The target is a PRD domain-containing protein from Clostridiaceae.

Target sequence: MEIYERLDILKMAGQISENTYEQVLRIIDYFNEEHLLQINEENGAMFITHLCIALRRMEQKEAIAGMEEEIYQEIRENSYYSRSKETLTHMEQLLGSTIPPEEKGYLMMHLCVLFEKTSAN

Starting nanobody, numbered sequentially along the chain: QVQLVESGGGLVQPGGSLRLSCAASGSISSLNIIGWYRQAPGKQRELVAHINGGSFTRYADSVKGRFTISRDNAKNTVYLQMNSLKPEDTAVYYCNEIDNADGRYSFDELRPSGSWGQGTQVTVSS

Predicted structure:
């Protein structure tokens, strides 16, 4: 399954709005242009799906529990922490909104995983 | 729909080591967390360790520092390296996908989502 097919399925299933679909496409383009990173099923399926679910929760104003300190400490110690934090800030600009603190931690983890997977090349 | 097959169990003396394998039978979506569980005789099945699509791992307190979970994406296989084995580690070990529908990564809030396989027996005996 290709990453664009995954995104299409989420939209067709009513899991994301048309606006969210287009926002995620712009984020994929951002990674290609600014990080020379083509997001695909192998490296980015988890990131893209989680981003979609988080954006849906934000649209629905659904709160979730914050991240456990142990996990957050591992994120802060990850080699890609600084890059991921900067990237998340740019994503907020592309989305036109601030990401809630309870979502930022989980998105930071997925960004670290994305960069880990693509930097081993 | 992905089937997971456990292997690598056996009989080992206390202090010994074993490496368990969890092989996937189909295309793995990198959306799921894979966990190792164990069930000792007369006890409930318990989560031992899990790993996401990258380097983030969690462990039960009883195995922390002795067990290491790892993932080989090219082989679609998850491993559990078990060192410093104790008699209380004796159990049937199972792997399963973990439901992560809300996108959180909390040890206590993760639930198995697949069918249970046959498991692999680990026996630690002096």
């Amino acid at each position: 399954m290709e990453i664009y097919e995954r995104l299409d399925i989420l939209k067709m299933a009513g899991q994301i709005s048309e606006n969210t679909y287009e926002q995620v496409l712009r984020i994929i383009d951002y990674f290609n242009e600014e990080h020379l990173l083509q997001i695909n099923e192998e490296n980015g399926a988890m990131f893209i799906t989680h981003l979609c679910i988080a954006l849906r929760r934000m649209e629905q104003k659904e709160a979730i529990a914050g991240m456990e300190e142990e996990i957050y400490q591992e994120i802060r110690e990850n080699s890609y922490y600084s890059r991921s934090k900067e990237t998340l800030t740019h994503m907020e600009q592309l989305l036109g909104s601030t990401i809630p603190p309870e979502e930022k931690g989980y998105l930071m983890m997925h960004l670290c995983v994305l960069f880990e997977k693509t930097s081993a090349n | 729909q992905v089937q997971l097959v456990e292997s690598g169990g056996g009989l080992v003396q206390p202090g010994g080591s074993l490496r368990l394998s969890c092989a996937a039978s189909g295309s793995i979506s990198s959306l799921n967390i894979i966990g190792w569980y164990r069930q000792a005789p007369g006890k409930q099945r318990e989560l031992v360790a899990h790993i996401n699509g990258g380097s983030f791992t969690r462990y039960a307190d009883s195995v922390k520092g002795r067990f290491t979970i790892s993932r080989d994406n090219a082989k679609n296989t998850v491993y559990l390296q078990m060192n410093s084995l104790k008699p209380e580690d004796t159990a049937v070990y199972y792997c399963n996908e973990i439901d992560n529908a809300d996108g959180r990564y909390s040890f206590d809030e993760l639930r198995p989502s697949g069918s249970w396989g046959q498991g692999t027996q680990v026996t630690v005996s002096s």

All structures and outcomes here are computed predictions, not measurements.

## Variant 1: G54A and Y105F

In the presence of G54A and Y105F, predicted binding appears greatly diminished. In the starting design, our first running best, Gly54 of CDR2 grazes the target's Val113 and Glu116, while Tyr105 of CDR3 rests on target Met109. Adding a methyl at one site and removing a hydroxyl at the other leaves no reliable pose, and this pair cannot tell us which is responsible.

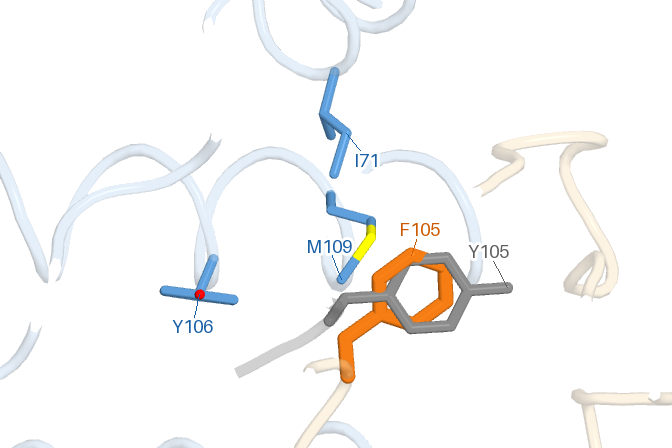
Y105F beside target Ile71, Tyr106 and Met109, with the old side chain gray, the new one orange and target residues blue. These views use one predicted model apiece and draw its polar contacts as dashes; the description keeps to bonds found in a majority of the models.

## Variant 2: F56H and S106H

If F56H and S106H go ahead, the running best is expected to remain much the better binder. Phe56 in CDR2 lies against the target's Glu74, Ile75, Met109, Cys112 and Val113, and Ser106 in CDR3 hydrogen-bonds to target Glu68. The variant cannot be placed with confidence. A polar imidazole may suit that largely hydrophobic patch poorly, though losing the serine could also matter.

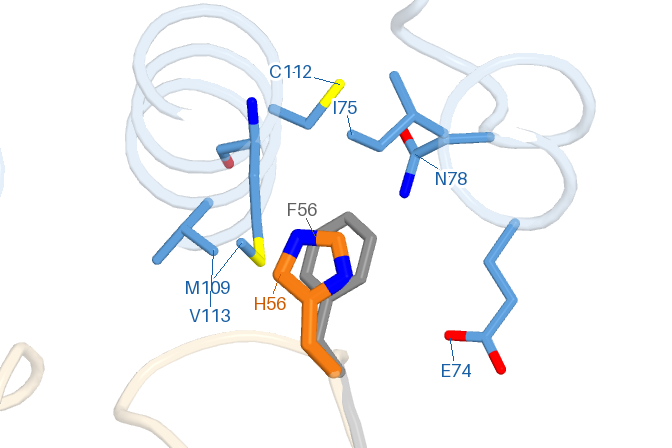
F56H laid onto the earlier pose, among target Glu74, Ile75, Asn78, Met109, Cys112 and Val113.

## Variant 3: F56Q and D102T

With F56Q and D102T, modelled affinity decreases sharply. Glutamine puts a flexible amide where the binder had a well-packed ring, and no convincing complex emerges. Asp102 in CDR3 had a backbone hydrogen bond with target Arg57, the sort of contact that can survive a side-chain change, so I suspect the lost ring more, without being able to isolate it.

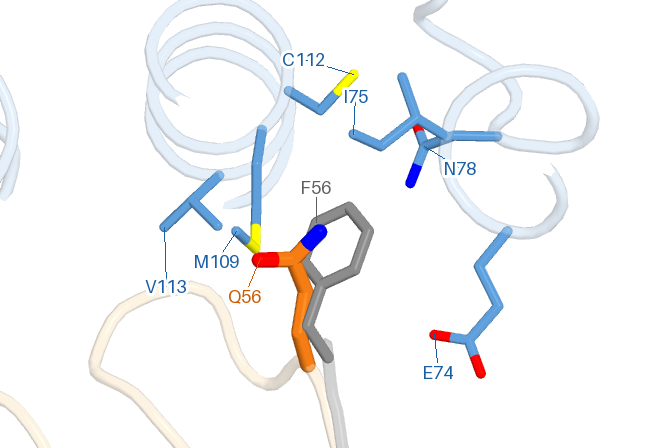
F56Q superposed on the earlier pose, with target Glu74, Ile75, Asn78, Met109, Cys112 and Val113.

## Variant 4: N52A and G53W

The N52A and G53W variant is predicted to bind far less tightly than the running best. Both original CDR2 residues touch the target lightly, Asn52 at its Met109 and Val113, Gly53 at its Val113 and Lys117. Tryptophan may be too bulky here, or the asparagine may help shape the loop; without a trustworthy pose, either remains possible.

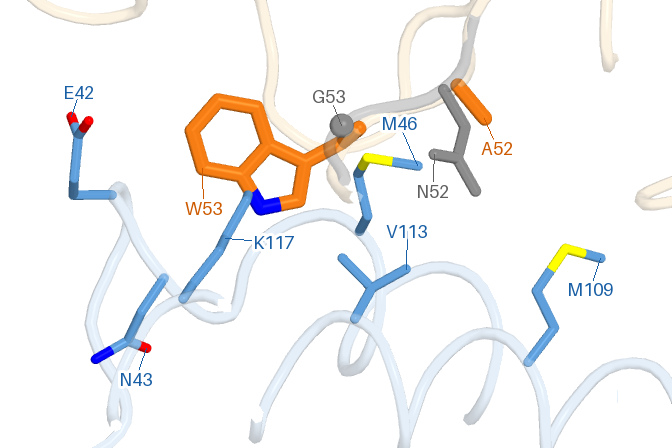
G53W and N52A laid onto the earlier pose, near target Glu42, Asn43, Met46, Met109, Val113 and Lys117.

## Variant 5: G54A and F107I

Predicted affinity for the G54A and F107I variant goes down steeply. Phe107 in CDR3 only brushes target Glu68, and the binder's Gly54 makes similarly slight contact, yet the pose becomes uncertain. G54A has now appeared in two large losses, which suggests that CDR2 needs glycine's small size or backbone freedom at this position.

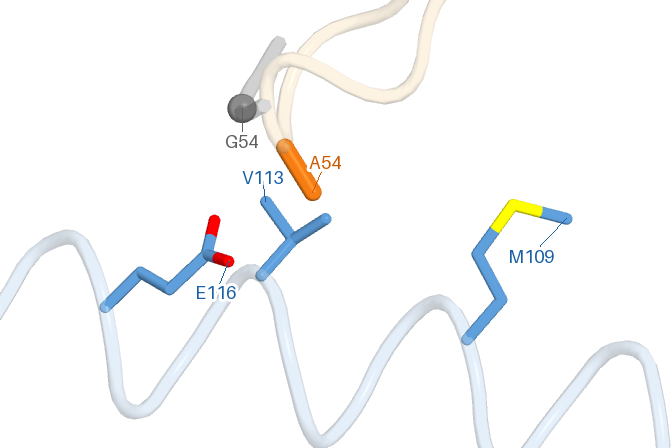
G54A superposed on the earlier pose, beside target Met109, Val113 and Glu116.

## Variant 6: G54Y and S55G

Once G54Y and S55G are introduced, the nanobody is modelled as a much weaker binder. Its Ser55 holds target Glu116 through backbone and side-chain hydrogen bonds. The variant removes that hydroxyl and puts a large ring next door. Either could unsettle CDR2, and there is no dependable structure to show new contacts.

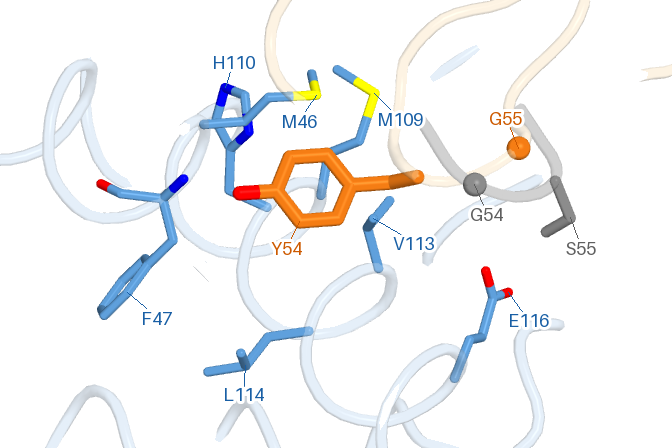
G54Y and S55G laid onto the earlier pose, with target Met46, Phe47, Met109, His110, Val113, Leu114 and Glu116.

## Variant 7: R58H and F107Y

In the presence of R58H and F107Y, computed binding appears severely diminished. Arg58 in CDR2 forms salt bridges with the target's Glu68, Glu70 and Glu74 and leans on its Ile71. Histidine is shorter and mostly neutral, so it probably cannot serve this acidic cluster. The variant has no settled pose, and the added hydroxyl at binder position 107 may contribute too.

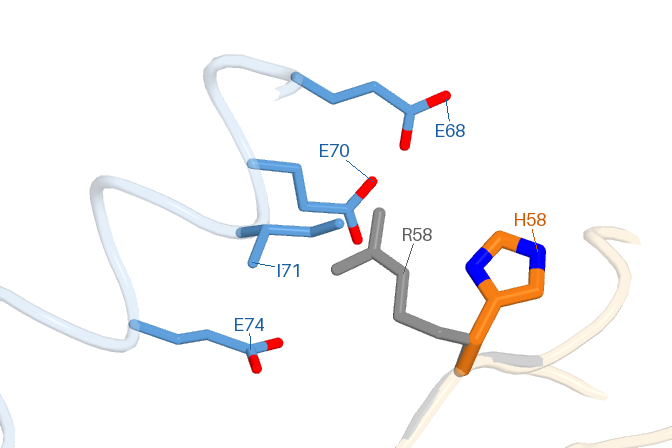
R58H superposed on the earlier pose, facing target Glu68, Glu70, Ile71 and Glu74.

## Variant 8: G54I and D102V

If G54I and D102V go ahead, the running best is predicted to stay far ahead. Branched hydrophobic residues replace the glycine beside target Val113 and the aspartate beside target Arg57, and the complex is no longer well defined. Isoleucine restricts the backbone much more than glycine does, which fits the suspicion about position 54, although D102V confounds it.

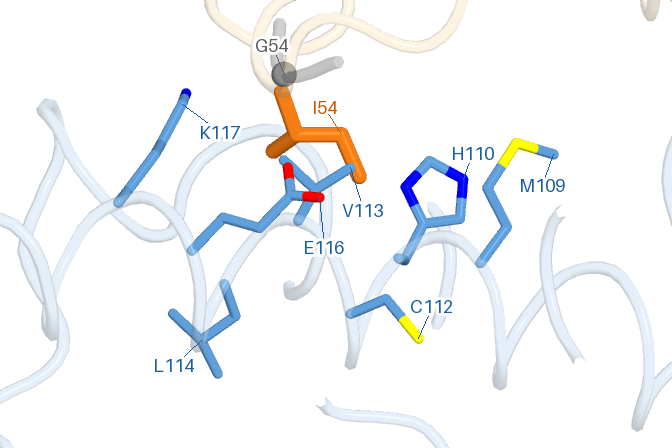
G54I laid onto the earlier pose, near target Met109, His110, Cys112, Val113, Leu114, Glu116 and Lys117.

## Variant 9: R104K and S106K

With R104K and S106K, affinity is expected to decrease, though less drastically than in the preceding variants. In CDR3, Arg104 lies against the target's Ile64 and Tyr106, and Ser106 bonds to target Glu68. Lysine keeps the charge at the first site and could in principle pair with the glutamate at the second, but no reliable pose supports that. The contacts leave this loss unexplained.

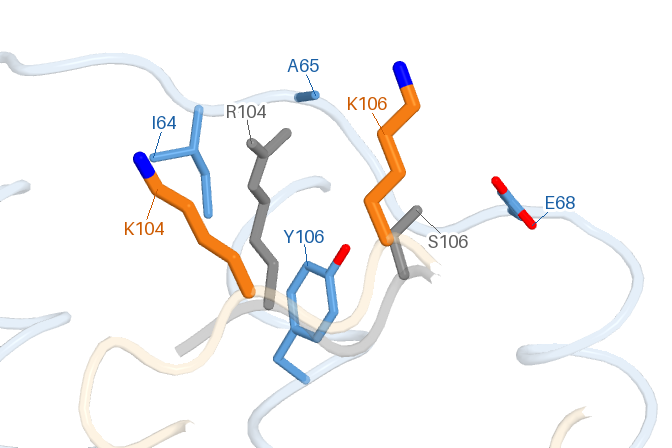
R104K and S106K with target Ile64, Ala65, Glu68 and Tyr106.

## Variant 10: G54Y and F107Y

The G54Y and F107Y variant is predicted to bind far less tightly than the running best, still the starting design. Both tyrosines replace residues at the fringe of contact, and neither can be placed reliably. Alanine, isoleucine and tyrosine at binder position 54 have all accompanied large losses, so keeping glycine looks prudent, even though it was never changed alone.

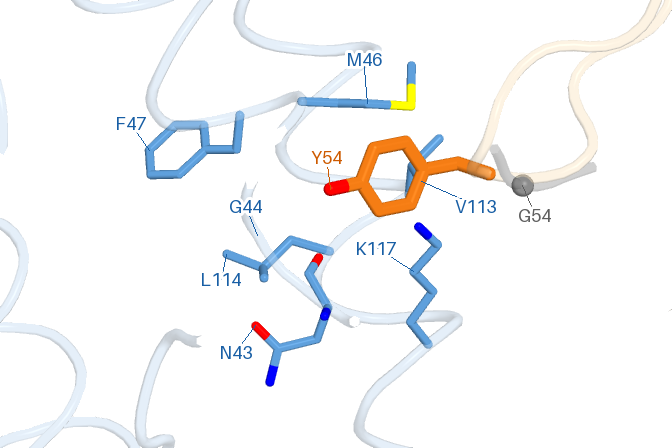
G54Y superposed on the earlier pose, with target Asn43, Gly44, Met46, Phe47, Val113, Leu114 and Lys117.

## Variant 11: N52Y and R104M

Predicted affinity for the N52Y and R104M variant goes up, and both substitutions are carried forward. Where the binder's Asn52 merely skimmed the surface, Tyr52 packs against the target's Met46, Met109, His110 and Val113 and hydrogen-bonds to that histidine. The binder's Met104 gives up the arginine's packing and just reaches target His50.

The pose also shifts. In CDR1, Asn32 gains a hydrogen bond to target Lys117 and Ile33 meets target Met46. Target Glu116 trades its bonds with binder Ser55 for a backbone bond with Gly54, and binder Asp102 releases target Arg57. The tyrosine, a hydrophobic ring with a polar tip, seems the likelier source of the gain, but it was not tested separately.

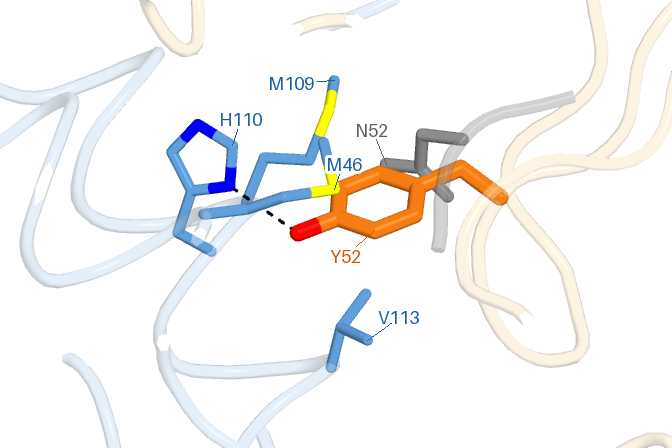
N52Y among target Met46, Met109, His110 and Val113.

## Variant 12: Y52S and G53Q

Once Y52S and G53Q are introduced, the nanobody is predicted to become a far weaker binder, with no secure pose. Serine keeps a hydroxyl but has neither the ring that covered the target's methionines nor, presumably, the reach to its His110. Glutamine at binder position 53, where glycine barely met target Val113 and Glu116, may add to the damage.

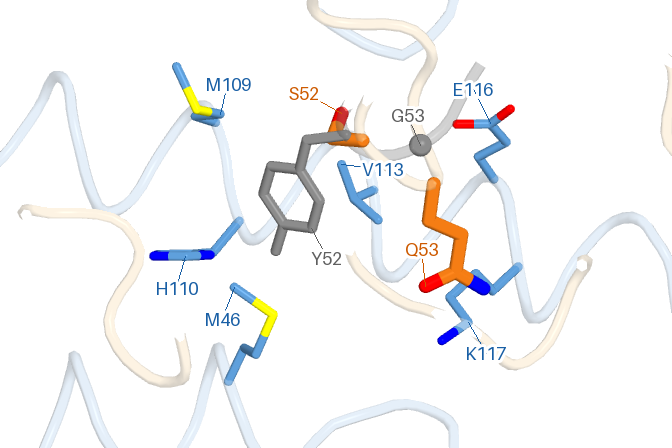
Y52S and G53Q laid onto the earlier pose, with target Met46, Met109, His110, Val113, Glu116 and Lys117.

## Variant 13: G53N and L110G

In the presence of G53N and L110G, modelled binding appears enhanced, and both join the running best. The binder's Asn53 turns a glancing contact into packing on target Val113 and Lys117, plus a hydrogen bond to target Glu116. A compact amide seems well suited to this charged edge. Binder position 110, in CDR3, makes no persistent contact as leucine or glycine, though an indirect effect is possible.

Elsewhere, binder Ser55 regains a bond to target Glu116 as Gly54 loses its own. Binder Met104 takes over from Tyr105 against target Tyr106, and binder Phe56 loses packing on target Asn78.

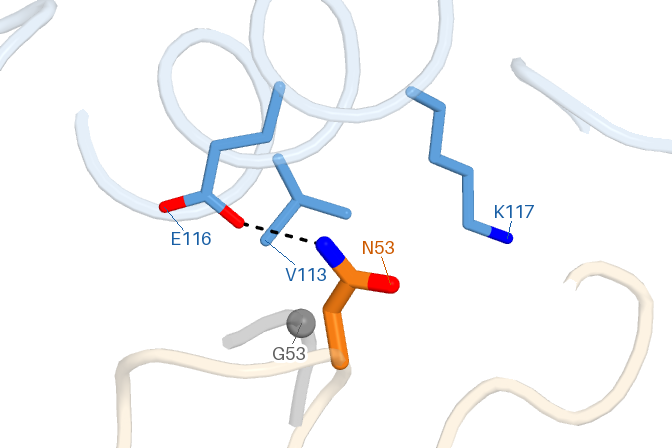
G53N beside target Val113, Glu116 and Lys117.

## Variant 14: N100D and Y105F

If N100D and Y105F go ahead, the running best is predicted to be outperformed, so both are kept. In CDR3, Asp100 settles against target Met46, which asparagine hardly touched, though the contacts do not explain why a charge should help. Binder Phe105 retains target Met109 and adds Ile71, plausibly because a ring without a hydroxyl suits these nonpolar neighbours. That points toward G54A as the problem in variant 1, albeit in a different background.

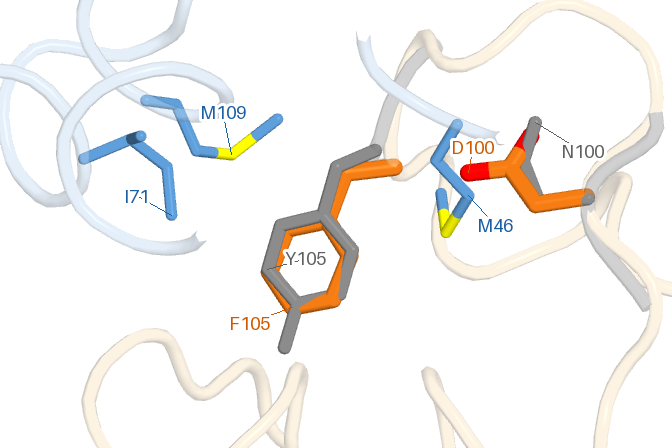
Y105F and N100D with target Met46, Ile71 and Met109.

## Variant 15: N32S and A101Y

With N32S and A101Y, predicted affinity stays about where it was, and neither is retained. Serine at binder position 32 keeps the hydrogen bond to target Lys117 but loses packing on target Met46. In CDR3, Tyr101 only grazes the target's Thr49 and Ile53, as alanine did, so its extra bulk brings no evident benefit.

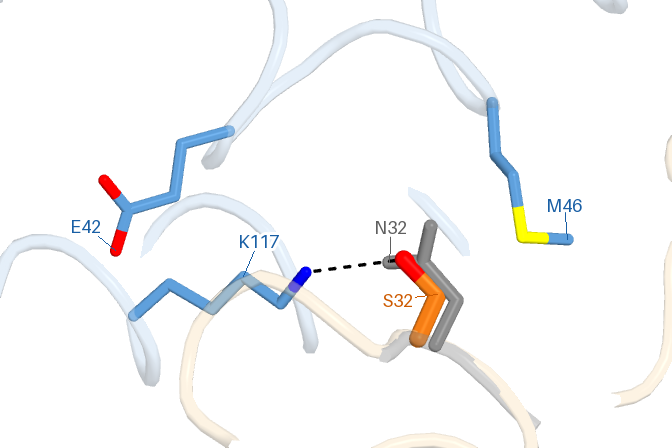
N32S near target Glu42, Met46 and Lys117.

## What this target wants from a binder

The overall best is variant 14, carrying N52Y, G53N, N100D, R104M, Y105F and L110G. It has a confidently modelled interface and is predicted to bind far better than the start.

Final sequence: QVQLVESGGGLVQPGGSLRLSCAASGSISSLNIIGWYRQAPGKQRELVAHIYNGSFTRYADSVKGRFTISRDNAKNTVYLQMNSLKPEDTAVYYCNEIDDADGMFSFDEGRPSGSWGQGTQVTVSS

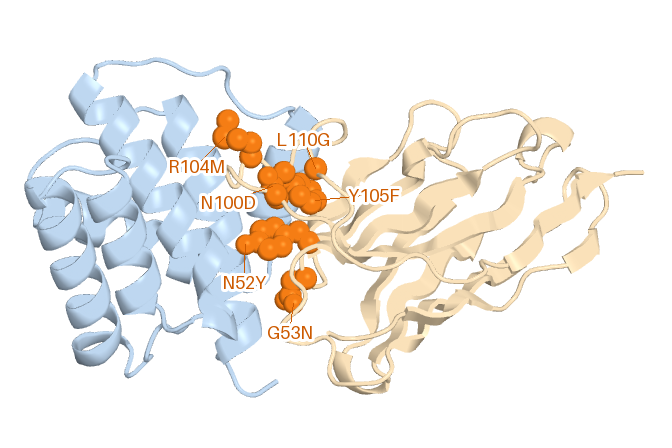
The final complex, with the target pale blue, the binder pale orange and side chains that differ from the start as orange spheres.

The predictions favor a core of aromatic binder residues around target Met109: Tyr52 reaching the target's Met46 and His110, Phe56 covering its Ile75, Cys112 and Val113, and Phe105 meeting its Ile71. Binder Ile33 and Asp100 add packing on target Met46, and binder Met104 on target Tyr106.

Around that core they favor polar partners. Small hydrogen-bonding side chains, the binder's Asn32, Asn53 and Ser55, engage target Lys117 or Glu116, while the long, positive Arg58 pairs with target Glu68. The CDR3 backbone at positions 102 and 103 bonds to target His50.

Since every substitution came in a pair, the cautions are inferences. The predictions argue against enlarging binder Gly54, replacing the rings at 52 and 56 with smaller polar groups, or giving up Arg58. At position 53 they favor asparagine, whereas the larger glutamine and tryptophan appeared only in variants predicted to bind much more weakly.